# Substitutions in a minibinder against 2'-5' RNA ligase

Target, 2'-5' RNA ligase from Pseudomonadota: MDGLIDCSKGPTVHPTLYTVAYPSCAPQDMLAIDTWRAANDPTGHALVRPHFTLVFASNAVDEATYLAHVAAVAARTAPITFHCRYAMLGADAHSPRAHAYLVPDEGYAALSLLHDALYTGALADALRLDLPYTPHITVGTFESAPMARAWCAERNQAGVSVPGQVAALWVGQVVDGRFEHRGQFDLMG

Starting binder: RSLEELVSQLSGEEMDRFLDEAVDYINNGKDPSYIVYFLKDVHGFDDDDIKEIFYFLIRLIYI

Modelled complex:
């Protein structure tokens, strides 16, 4: 009989869920993104497809309530056309590592407003205010900021032009190192 | 030790529980006593290894 098996959890713990959107891009652009992720972010590449994260990890809400909320937001949101125009340096607030992101100009406002809409109602209290939301696709994780900066500079010199669309929201959970889907909700607004 | 070696010593069930507790720590300020207990006292990891596992869990939060 051990007294500490579940000292931080009770019977009301909810699953840890995420909401993402998967961009549909031209095959050459999807291949380039996959190639960059395989080389520079192999952990993320193995975990999940290229994506925009709309709701970060949260265990605040039971699954049925979560899925109903995302379905409702998706039902009133039109598909989003976007165009990623540059590689952005992203700092990691918790480690010495740094990231490379593809960031849209077209679609930025729509993606940001979708993020905000998802953080209402059942998810309102899950919103994190410590960092501003920047819609992005992660294409690299590097051991240091200088390395990430150098990669972004070379990528921007070569040029970034990745148009695409997001047409659905996907709710998932990380299970055994993989992002497993719990629901798909087409943008029907 | 590499992150791959550290993670390979943990079961899928342990990793799932660790992720849940890491979310509680980051989002809700709850002390991560389960993670600390199992990594330090059950698995015998030193402070540097525990830090690397925390960095990995944080990465998972921000996918």
């Amino acid at each position: 009989m051990d007294g500490l098996i579940d000292c931080s959890k009770g019977p009301t713990v909810h699953p840890t869920l995420y909401t993402v959107a998967y961009p549909s891009c031209a095959p050459q652009d999807m291949l380039a993104i996959d190639t960059w992720r395989a080389a520079n972010d192999p952990t993320g590449h193995a975990l999940v497809r290229p994506h925009f994260t709309l709701v970060f990890a949260s265990n605040a809400v039971d699954e049925a309530t979560y899925l109903a909320h995302v379905a409702a937001v998706a039902a009133r949101t039109a598909p989003i056309t976007f165009h990623c125009r540059y590689a952005m340096l992203g700092a990691d607030a918790h480690s010495p590592r740094a990231h490379a992101y593809l960031v849209p100009d077209e679609g930025y406002a729509a993606l940001s407003l979708l993020h905000d809409a998802l953080y209402t109602g059942a998810l309102a209290d899950a919103l994190r205010l410590d960092l501003p939301y920047t819609p992005h696709i992660t294409v690299g994780t590097f051991e240091s900021a200088p390395m990430a900066r150098a990669w972004c500079a070379e990528r921007n010199q070569a040029g970034v032009s990745v148009p695409g669309q997001v047409a659905a929201l996907w709710v998932g959970q990380v299970v055994d190192g993989r992002f497993e889907h719990r629901g798909q909700f087409d943008l029907m607004g | 030790r590499s992150l791959e070696e550290l993670v390979s010593q943990l079961s899928g069930e342990e990793m799932d529980r660790f992720l849940d507790e890491a979310v509680d720590y980051i989002n809700n300020g709850k002390d991560p006593s389960y993670i600390v207990y199992f990594l330090k006292d059950v698995h015998g990891f030193d402070d540097d290894d525990i830090k690397e596992i925390f960095y990995f869990l944080i990465r998972l939060i921000y996918i």

Every structure and outcome here came from a prediction of the interface, not a laboratory measurement.

## Glu21 to Asn, Val23 to Thr, Arg59 to His, Tyr62 to Ile

The short version for this mutant: far worse predicted binding. In the starting binder's fourth helix, Arg59 formed a salt bridge with target Asp41, while Tyr62 rested on target Phe56 and hydrogen-bonded to target Arg128. In its second helix, Val23 lay against target Ala57 and Glu21 had no steady partner. The mutant could not be placed reliably.

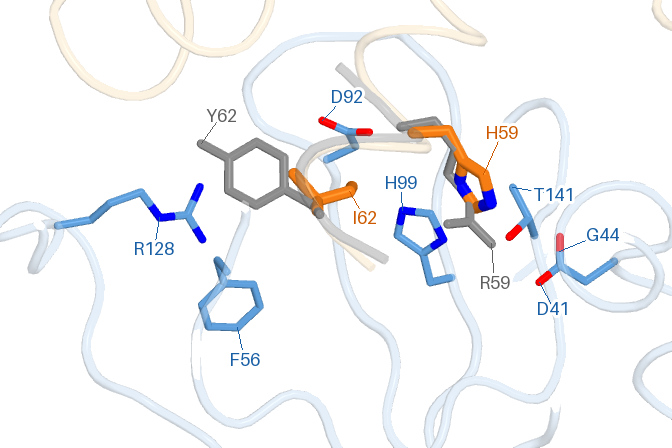
Binder Tyr62 to Ile and Arg59 to His (old side chains gray, new orange), with target Asp41, Phe56 and Arg128 in blue. Here and below, any dashes link polar atoms that lie close in one sampled model; the text counts only contacts that most of the models share.

## Phe56 to Tyr, Leu60 to Asn, Tyr62 to Ile

All told, this mutant was predicted to bind far more weakly. Binder Phe56 had touched target Thr43, and the backbone of binder Leu60 had hydrogen-bonded to target Tyr18. No convincing complex emerged. Isoleucine lacks tyrosine's ring and hydroxyl, so losing Tyr62 was a plausible, though unisolated, cause.

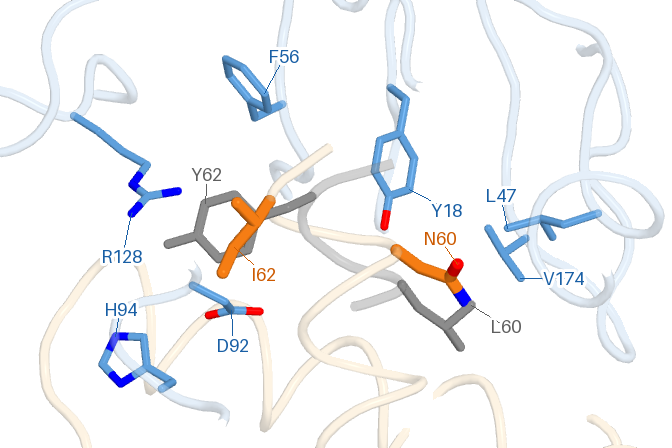
Binder Tyr62 to Ile and Leu60 to Asn, with target Tyr18, Phe56 and Arg128.

## Asp24 to Gln, Leu60 to Phe, Tyr62 to Glu

In the prediction, these substitutions greatly weakened binding. Asp24, in the binder's second helix, had hydrogen-bonded to target Asn59. The mutant's placement was uncertain, but extra bulk at 60 or a charge beside target Phe56 may have fitted poorly.

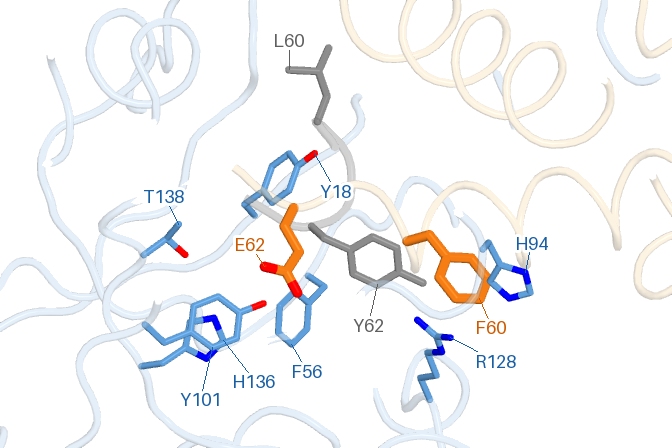
Binder Tyr62 to Glu and Leu60 to Phe, with target Tyr18, Phe56 and Arg128.

## Glu21 to Asp, Asp24 to Ala, Asn27 to Gly, Ile63 to Met

With these substitutions, engagement with the target was expected to be preserved. At the binder's tip, Met63 kept isoleucine's contacts and also reached target Leu47 and Val48. Binder Ala24 touched target Asn59 without the old hydrogen bond, Gly27 used its backbone to bond to target Arg128 in asparagine's place, and Asp21 made only glancing contacts. The binder shifted, losing its Glu52 salt bridge to target Arg97. Gains and losses may have cancelled, and the starting design stayed.

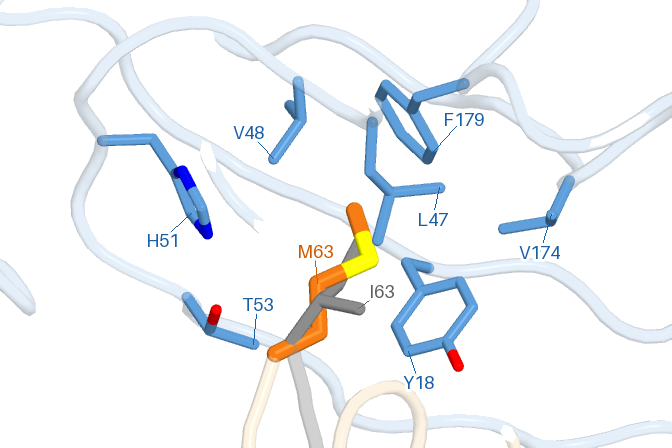
Binder Ile63 to Met, with target Tyr18, Leu47, Val48 and Phe179.

## Tyr55 to Leu, Arg59 to Glu, Ile61 to Met, Ile63 to Thr

Compared with the best design so far, this mutant was a far weaker predicted binder. Binder Tyr55 had covered target His94, Ser95 and Pro96, Ile61 had met target Ala57, and Ile63 had nestled against target Tyr18 and Phe179. No dependable arrangement was found. Glu59 may have repelled target Asp41, and polar Thr63 may have suited its aromatic neighbors poorly.

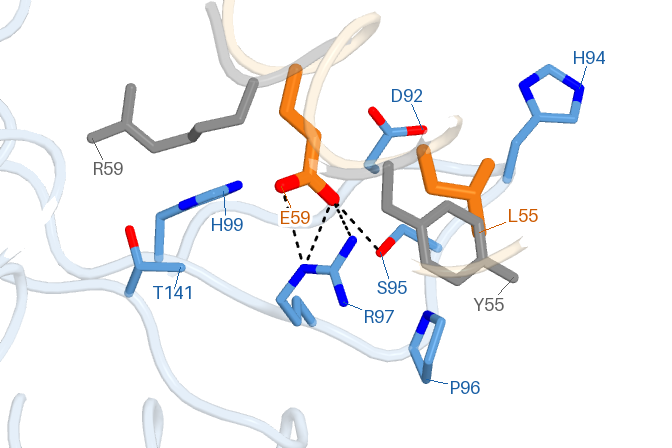
Binder Arg59 to Glu and Tyr55 to Leu, with target His94, Pro96 and Arg97.

## Asp24 to Asn, Ile58 to Asp, Tyr62 to Ala

Introduced into the best design so far, these substitutions produced a large predicted loss in binding. They neutralized the binder's partner for target Asn59, put a charge where Ile58 had leaned on target His94, and removed the Tyr62 ring. Lost nonpolar surface was a possible cause, though the new contacts could not be established.

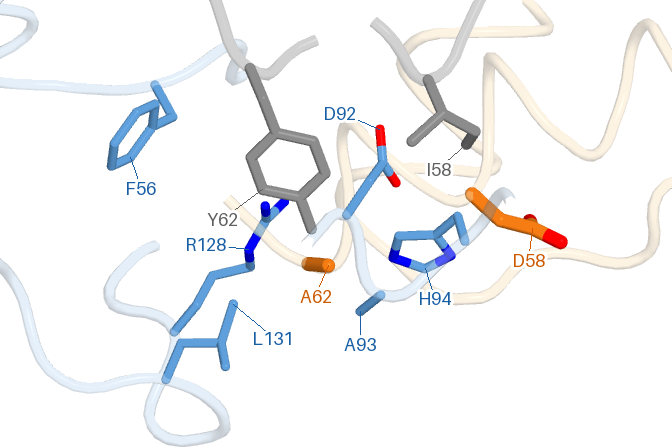
Binder Tyr62 to Ala and Ile58 to Asp, overlaid on the earlier design's pose, with target Phe56, His94 and Arg128.

## Val23 to Met, Ile58 to Val, Tyr62 to Lys

The short version here: much worse predicted binding. The binder sat differently. Met23 lost valine's contact with target Ala57, position 58 moved from target His94 to Thr16 and Ala57, and Lys62 merely grazed target Leu47 and His99. Lysine was presumably a poor replacement for a ring beside the target's positive Arg128.

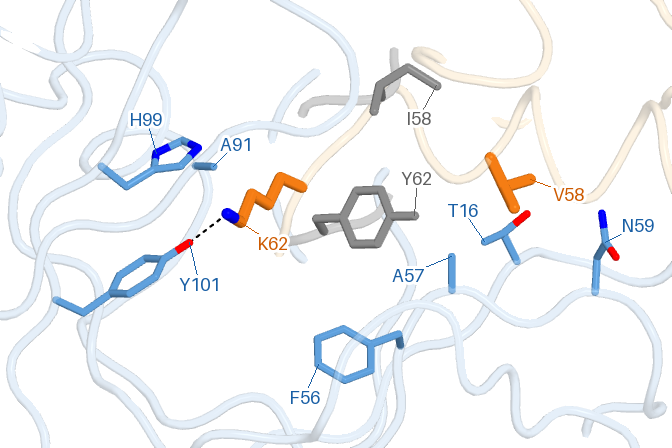
Binder Tyr62 to Lys and Ile58 to Val, with target Thr16, Ala57 and His99.

## Leu19 to Val, Glu21 to Tyr, Ile26 to Gln, Tyr55 to Thr

Overall, this mutant was expected to bind far more weakly. Binder Val19 and Tyr21 only brushed the target, while Gln26 engaged target Arg128 more closely than isoleucine had. Thr55 touched target Ser95 and bonded to the target His94 backbone, but gave up tyrosine's packing on His94 and Pro96. The new hydrogen bonds apparently did not compensate, though the contacts did not clearly explain so large a drop.

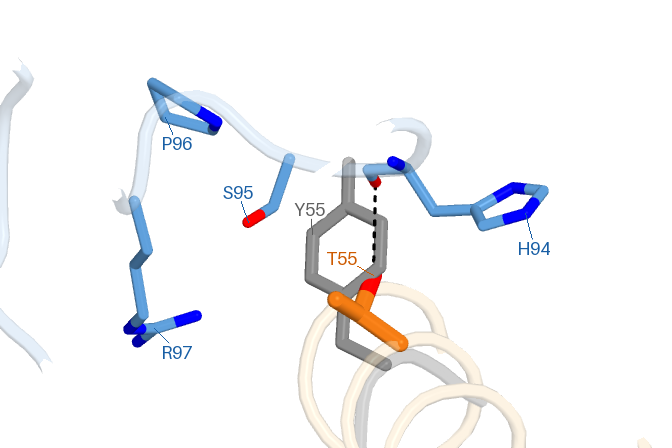
Binder Tyr55 to Thr, with target His94, Ser95 and Pro96.

## Tyr34 to Phe, Leu60 to Ile, Ile61 to Glu

As modelled, these substitutions sharply weakened binding. Binder Glu61 traded packing and a backbone hydrogen bond with target Ala57 for a salt bridge with target Arg128. Ile60 added contact with target Leu47, and position 34, in the third helix, stayed uninvolved. The binder shifted and lost contacts at Val23, Asp24 and Tyr55, which probably outweighed the new charge pair.

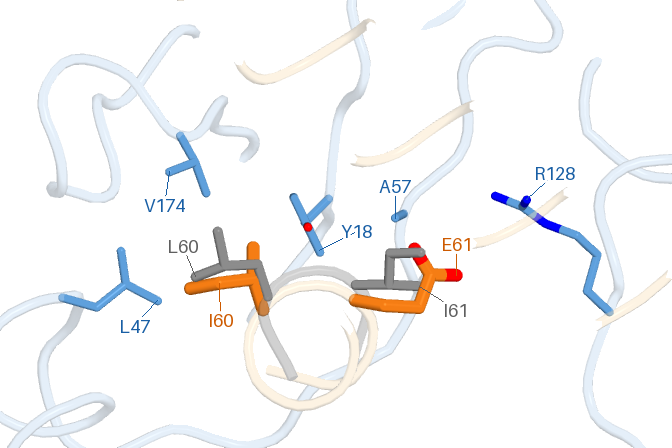
Binder Ile61 to Glu and Leu60 to Ile, with target Leu47, Ala57 and Arg128.

## Gly12 to Asn, Leu19 to Gln, Arg59 to Phe

Once the binder took on these substitutions, its engagement was predicted to be impaired. Phe59 lay against target Thr43 and Gly44 but, unlike arginine, offered target Asp41 no polar partner. In the binder's second helix, Asn12 gained a hydrogen bond to target Asp176, Gln19 remained marginal, and Val23 and Asp24 lost their holds on target Ala57 and Asn59. Any of these losses could have contributed.

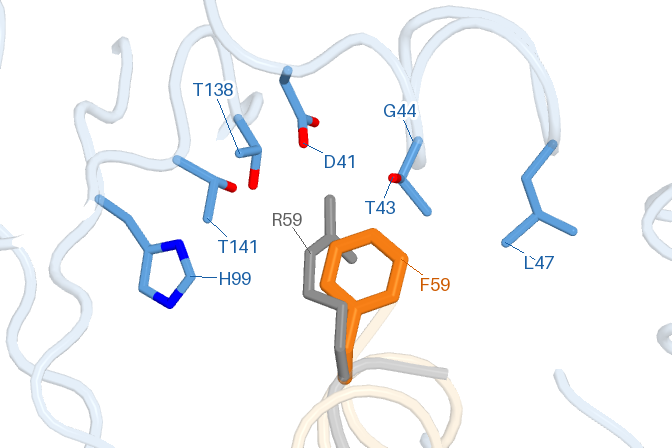
Binder Arg59 to Phe, with target Asp41, Thr43 and Gly44.

## Ile63 to Met

As a single substitution, Ile63 to Met gave a stronger predicted binder, which became the best design so far. The terminal residue kept its packing against target Tyr18 and Phe179 and its backbone hydrogen bonds to target His51 and Thr53, and added target Leu47. Methionine's longer, flexible chain may have filled this hydrophobic pocket better. The gain came despite binder Arg59 leaving target Asp41 and approaching the like-charged target Arg97.

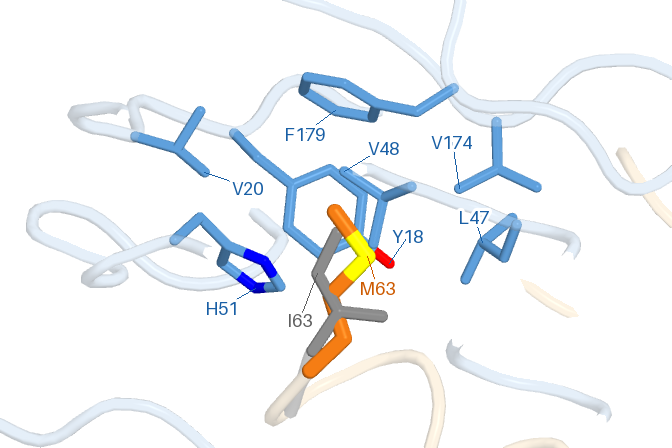
Binder Ile63 to Met, with target Tyr18, Leu47 and Phe179.

## Val7 to Ile, Asp24 to Ser, Ile35 to Leu, Met63 to Ile

Added to the best design so far, these substitutions produced no net change in predicted binding and were not kept. Binder Ile63 lost target Leu47, Ser24 retained the hydrogen bond to target Asn59, and positions 7 and 35 remained off the interface. New contacts from binder Asp20 and Val23 around target Asn59 may have offset the loss of methionine.

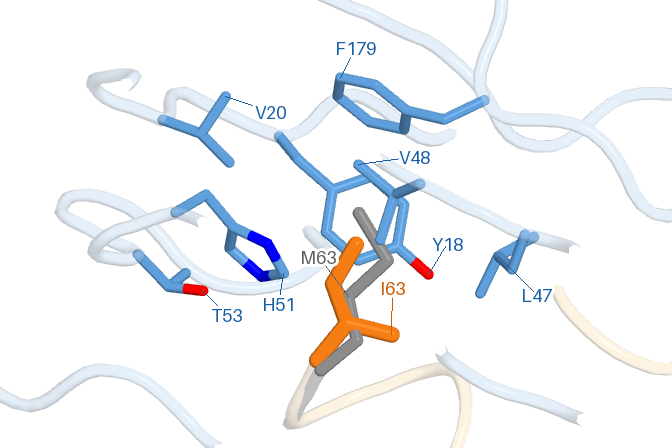
Binder Met63 to Ile, with target Tyr18, Leu47 and Phe179.

## Asp24 to Ser, Val42 to Gln, Ile58 to Met, Arg59 to Tyr

In short, this mutant was predicted to bind better, and all four substitutions were carried forward. Binder Tyr59 removed the positive charge near target Arg97 and hydrogen-bonded to target Asp41 and the Gly44 backbone, which phenylalanine's side chain could not do. Ser24 still bonded to target Asn59, where binder Asp20 and Val23 again gained contacts. Met58 stayed on target His94, and Gln42 had no steady partner. Tyrosine offered an attractive explanation but was not tested alone.

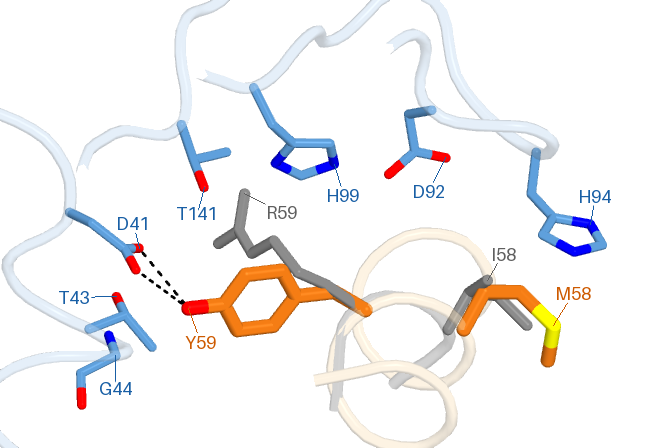
Binder Arg59 to Tyr and Ile58 to Met, with target Asp41, Gly44 and His94.

## Leu19 to Lys, Ser33 to Lys, Glu52 to Arg, Tyr59 to Arg

All told, this mutant was computed to bind far more weakly, and its position was unresolved. Binder Leu19 had been resting on target Thr16 and Val174, Glu52 pairing with target Arg97, and Tyr59 bonding to target Asp41, while Ser33 made no lasting contact. Every substitution added positive charge, and arginines at 52 and 59 may have repelled target Arg97.

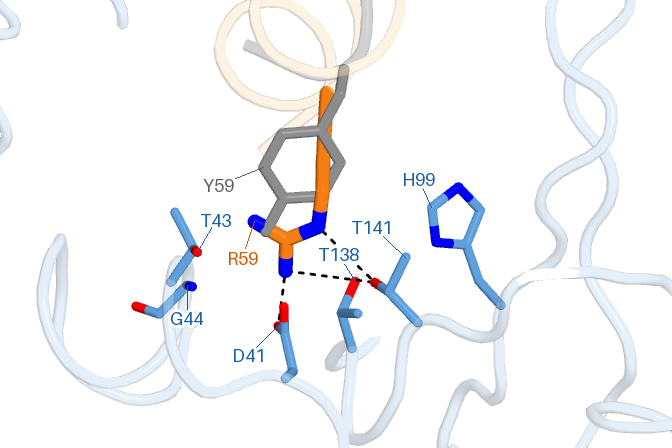
Binder Tyr59 to Arg, with target Asp41, Thr43 and Gly44.

## Ile26 to Val, Tyr55 to Glu, Met58 to Asn, Met63 to Ile

These substitutions left predicted binding about as it was and were not adopted. Binder Val26 and Asn58 maintained contact with target Arg128 and His94, respectively, while Ile63 lost target Phe179. Glu55 surrendered packing on target His94 and Pro96 but formed a salt bridge with target Arg97, which may have compensated.

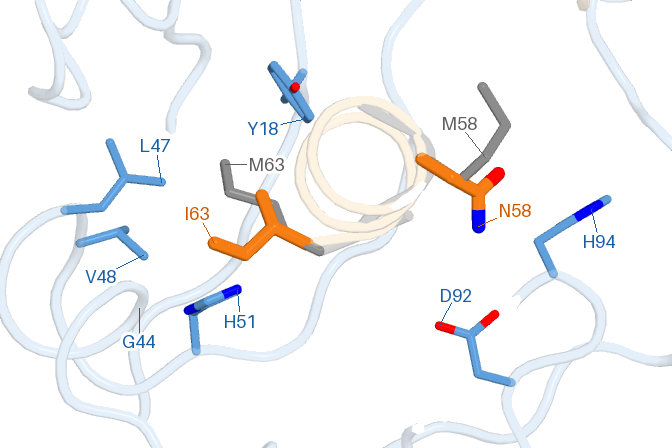
Binder Met63 to Ile and Met58 to Asn, with target Tyr18, Leu47 and His94.

## Leu19 to His

With Leu19 to His alone, the binder's engagement was expected to be preserved. In the second helix, histidine kept leucine's contact with target Val174 and exchanged target Thr16 for packing and a hydrogen bond with target Tyr18. The trade appeared even, and the best design so far retained leucine.

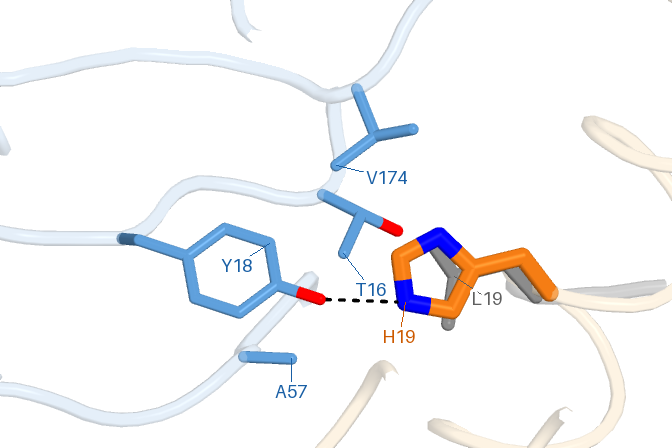
Binder Leu19 to His, with target Thr16, Tyr18 and Val174.

## Leu19 to His, Val23 to Ala, Ile26 to Val

Relative to the best design so far, this mutant was a stronger predicted binder and replaced it. Binder His19 again engaged target Tyr18. Ala23 only skimmed the target loop from Ala57 to Asn59, where valine had packed, and Val26 swapped packing on target Arg128 for a backbone hydrogen bond. Binder Asp16 gained target Val175 and no longer lay close to the negative charge of target Asp176. Since histidine alone was neutral, the smaller side chains may have helped the helix settle.

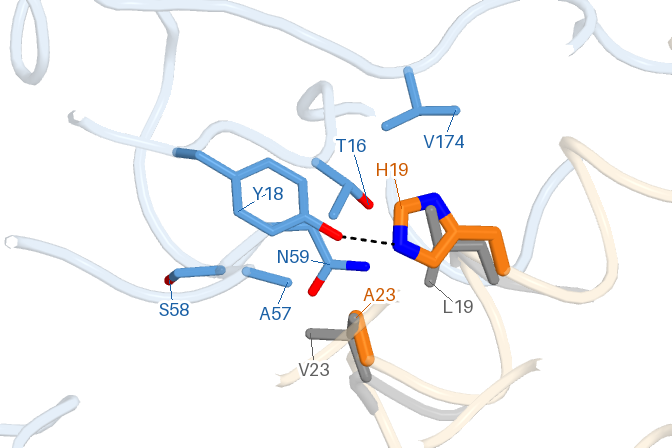
Binder Leu19 to His and Val23 to Ala, with target Tyr18, Ala57 and Asn59.

## Arg17 to Ala, Ser24 to Asp, Glu52 to Ser

Introduced together, these substitutions produced a loss in predicted binding and were dropped. Binder Ala17 touched target Cys7, whereas arginine had grazed target Ile5, and Asp24 kept the bond to target Asn59. Ser52 lost the salt bridge to target Arg97, plausibly the main cost, although binder Asp20 gained one with target Lys9.

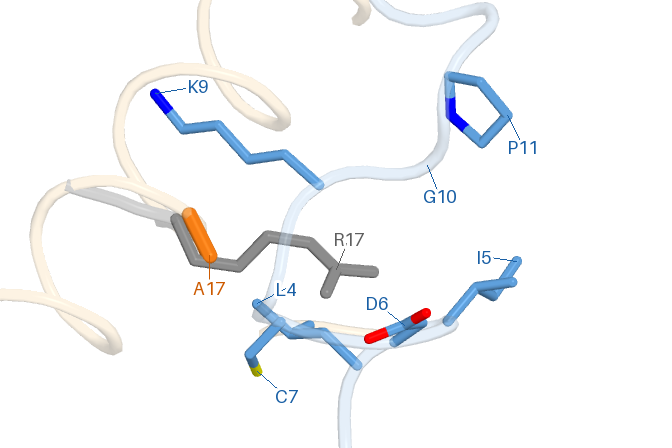
Binder Arg17 to Ala, with target Ile5, Cys7 and Lys9.

## The resulting design and what the target wants

The overall best design carried Leu19 to His, Val23 to Ala, Asp24 to Ser, Ile26 to Val, Val42 to Gln, Ile58 to Met, Arg59 to Tyr and Ile63 to Met. It was predicted to bind far better than the start.

Final binder: RSLEELVSQLSGEEMDRFHDEAASYVNNGKDPSYIVYFLKDQHGFDDDDIKEIFYFLMYLIYM

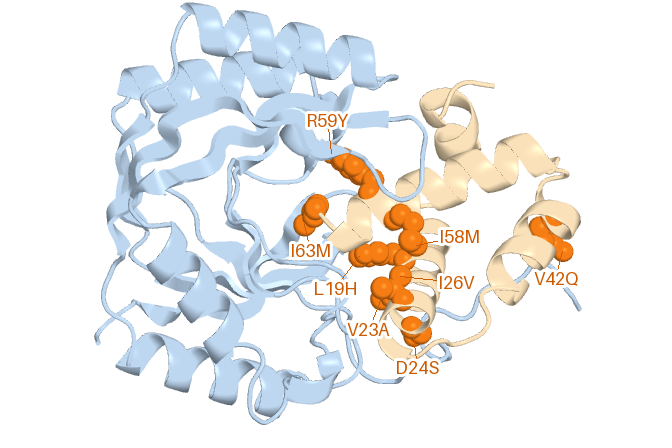
The final complex, with the target pale blue, the binder pale orange and side chains that differ from the start as orange spheres.

The predictions favored an interface carried by the binder's fourth helix and tip: hydrophobic Ile61 on target Ala57, Tyr62 against target Phe56 and Arg128, and Met63 among target Tyr18, Leu47 and Phe179. Only Met63 showed a predicted benefit in isolation, and isoleucine remained workable there. They also favored a neutral hydrogen-bond donor, tyrosine, at binder position 59 for target Asp41, and an acid at 52 for target Arg97. Binder position 55 suited tyrosine, with glutamate tolerated in one combination.

Along the binder's second helix, the predictions preferred His19 against target Tyr18 together with smaller side chains at 23 and 26, while serine at 24 sufficed for target Asn59.

They disfavored every mutant that replaced binder Tyr62 or Ile61, as well as the one adding positive charge near target Arg97, although each carried other substitutions too. New polar contacts did not ensure better predicted binding when existing packing was lost.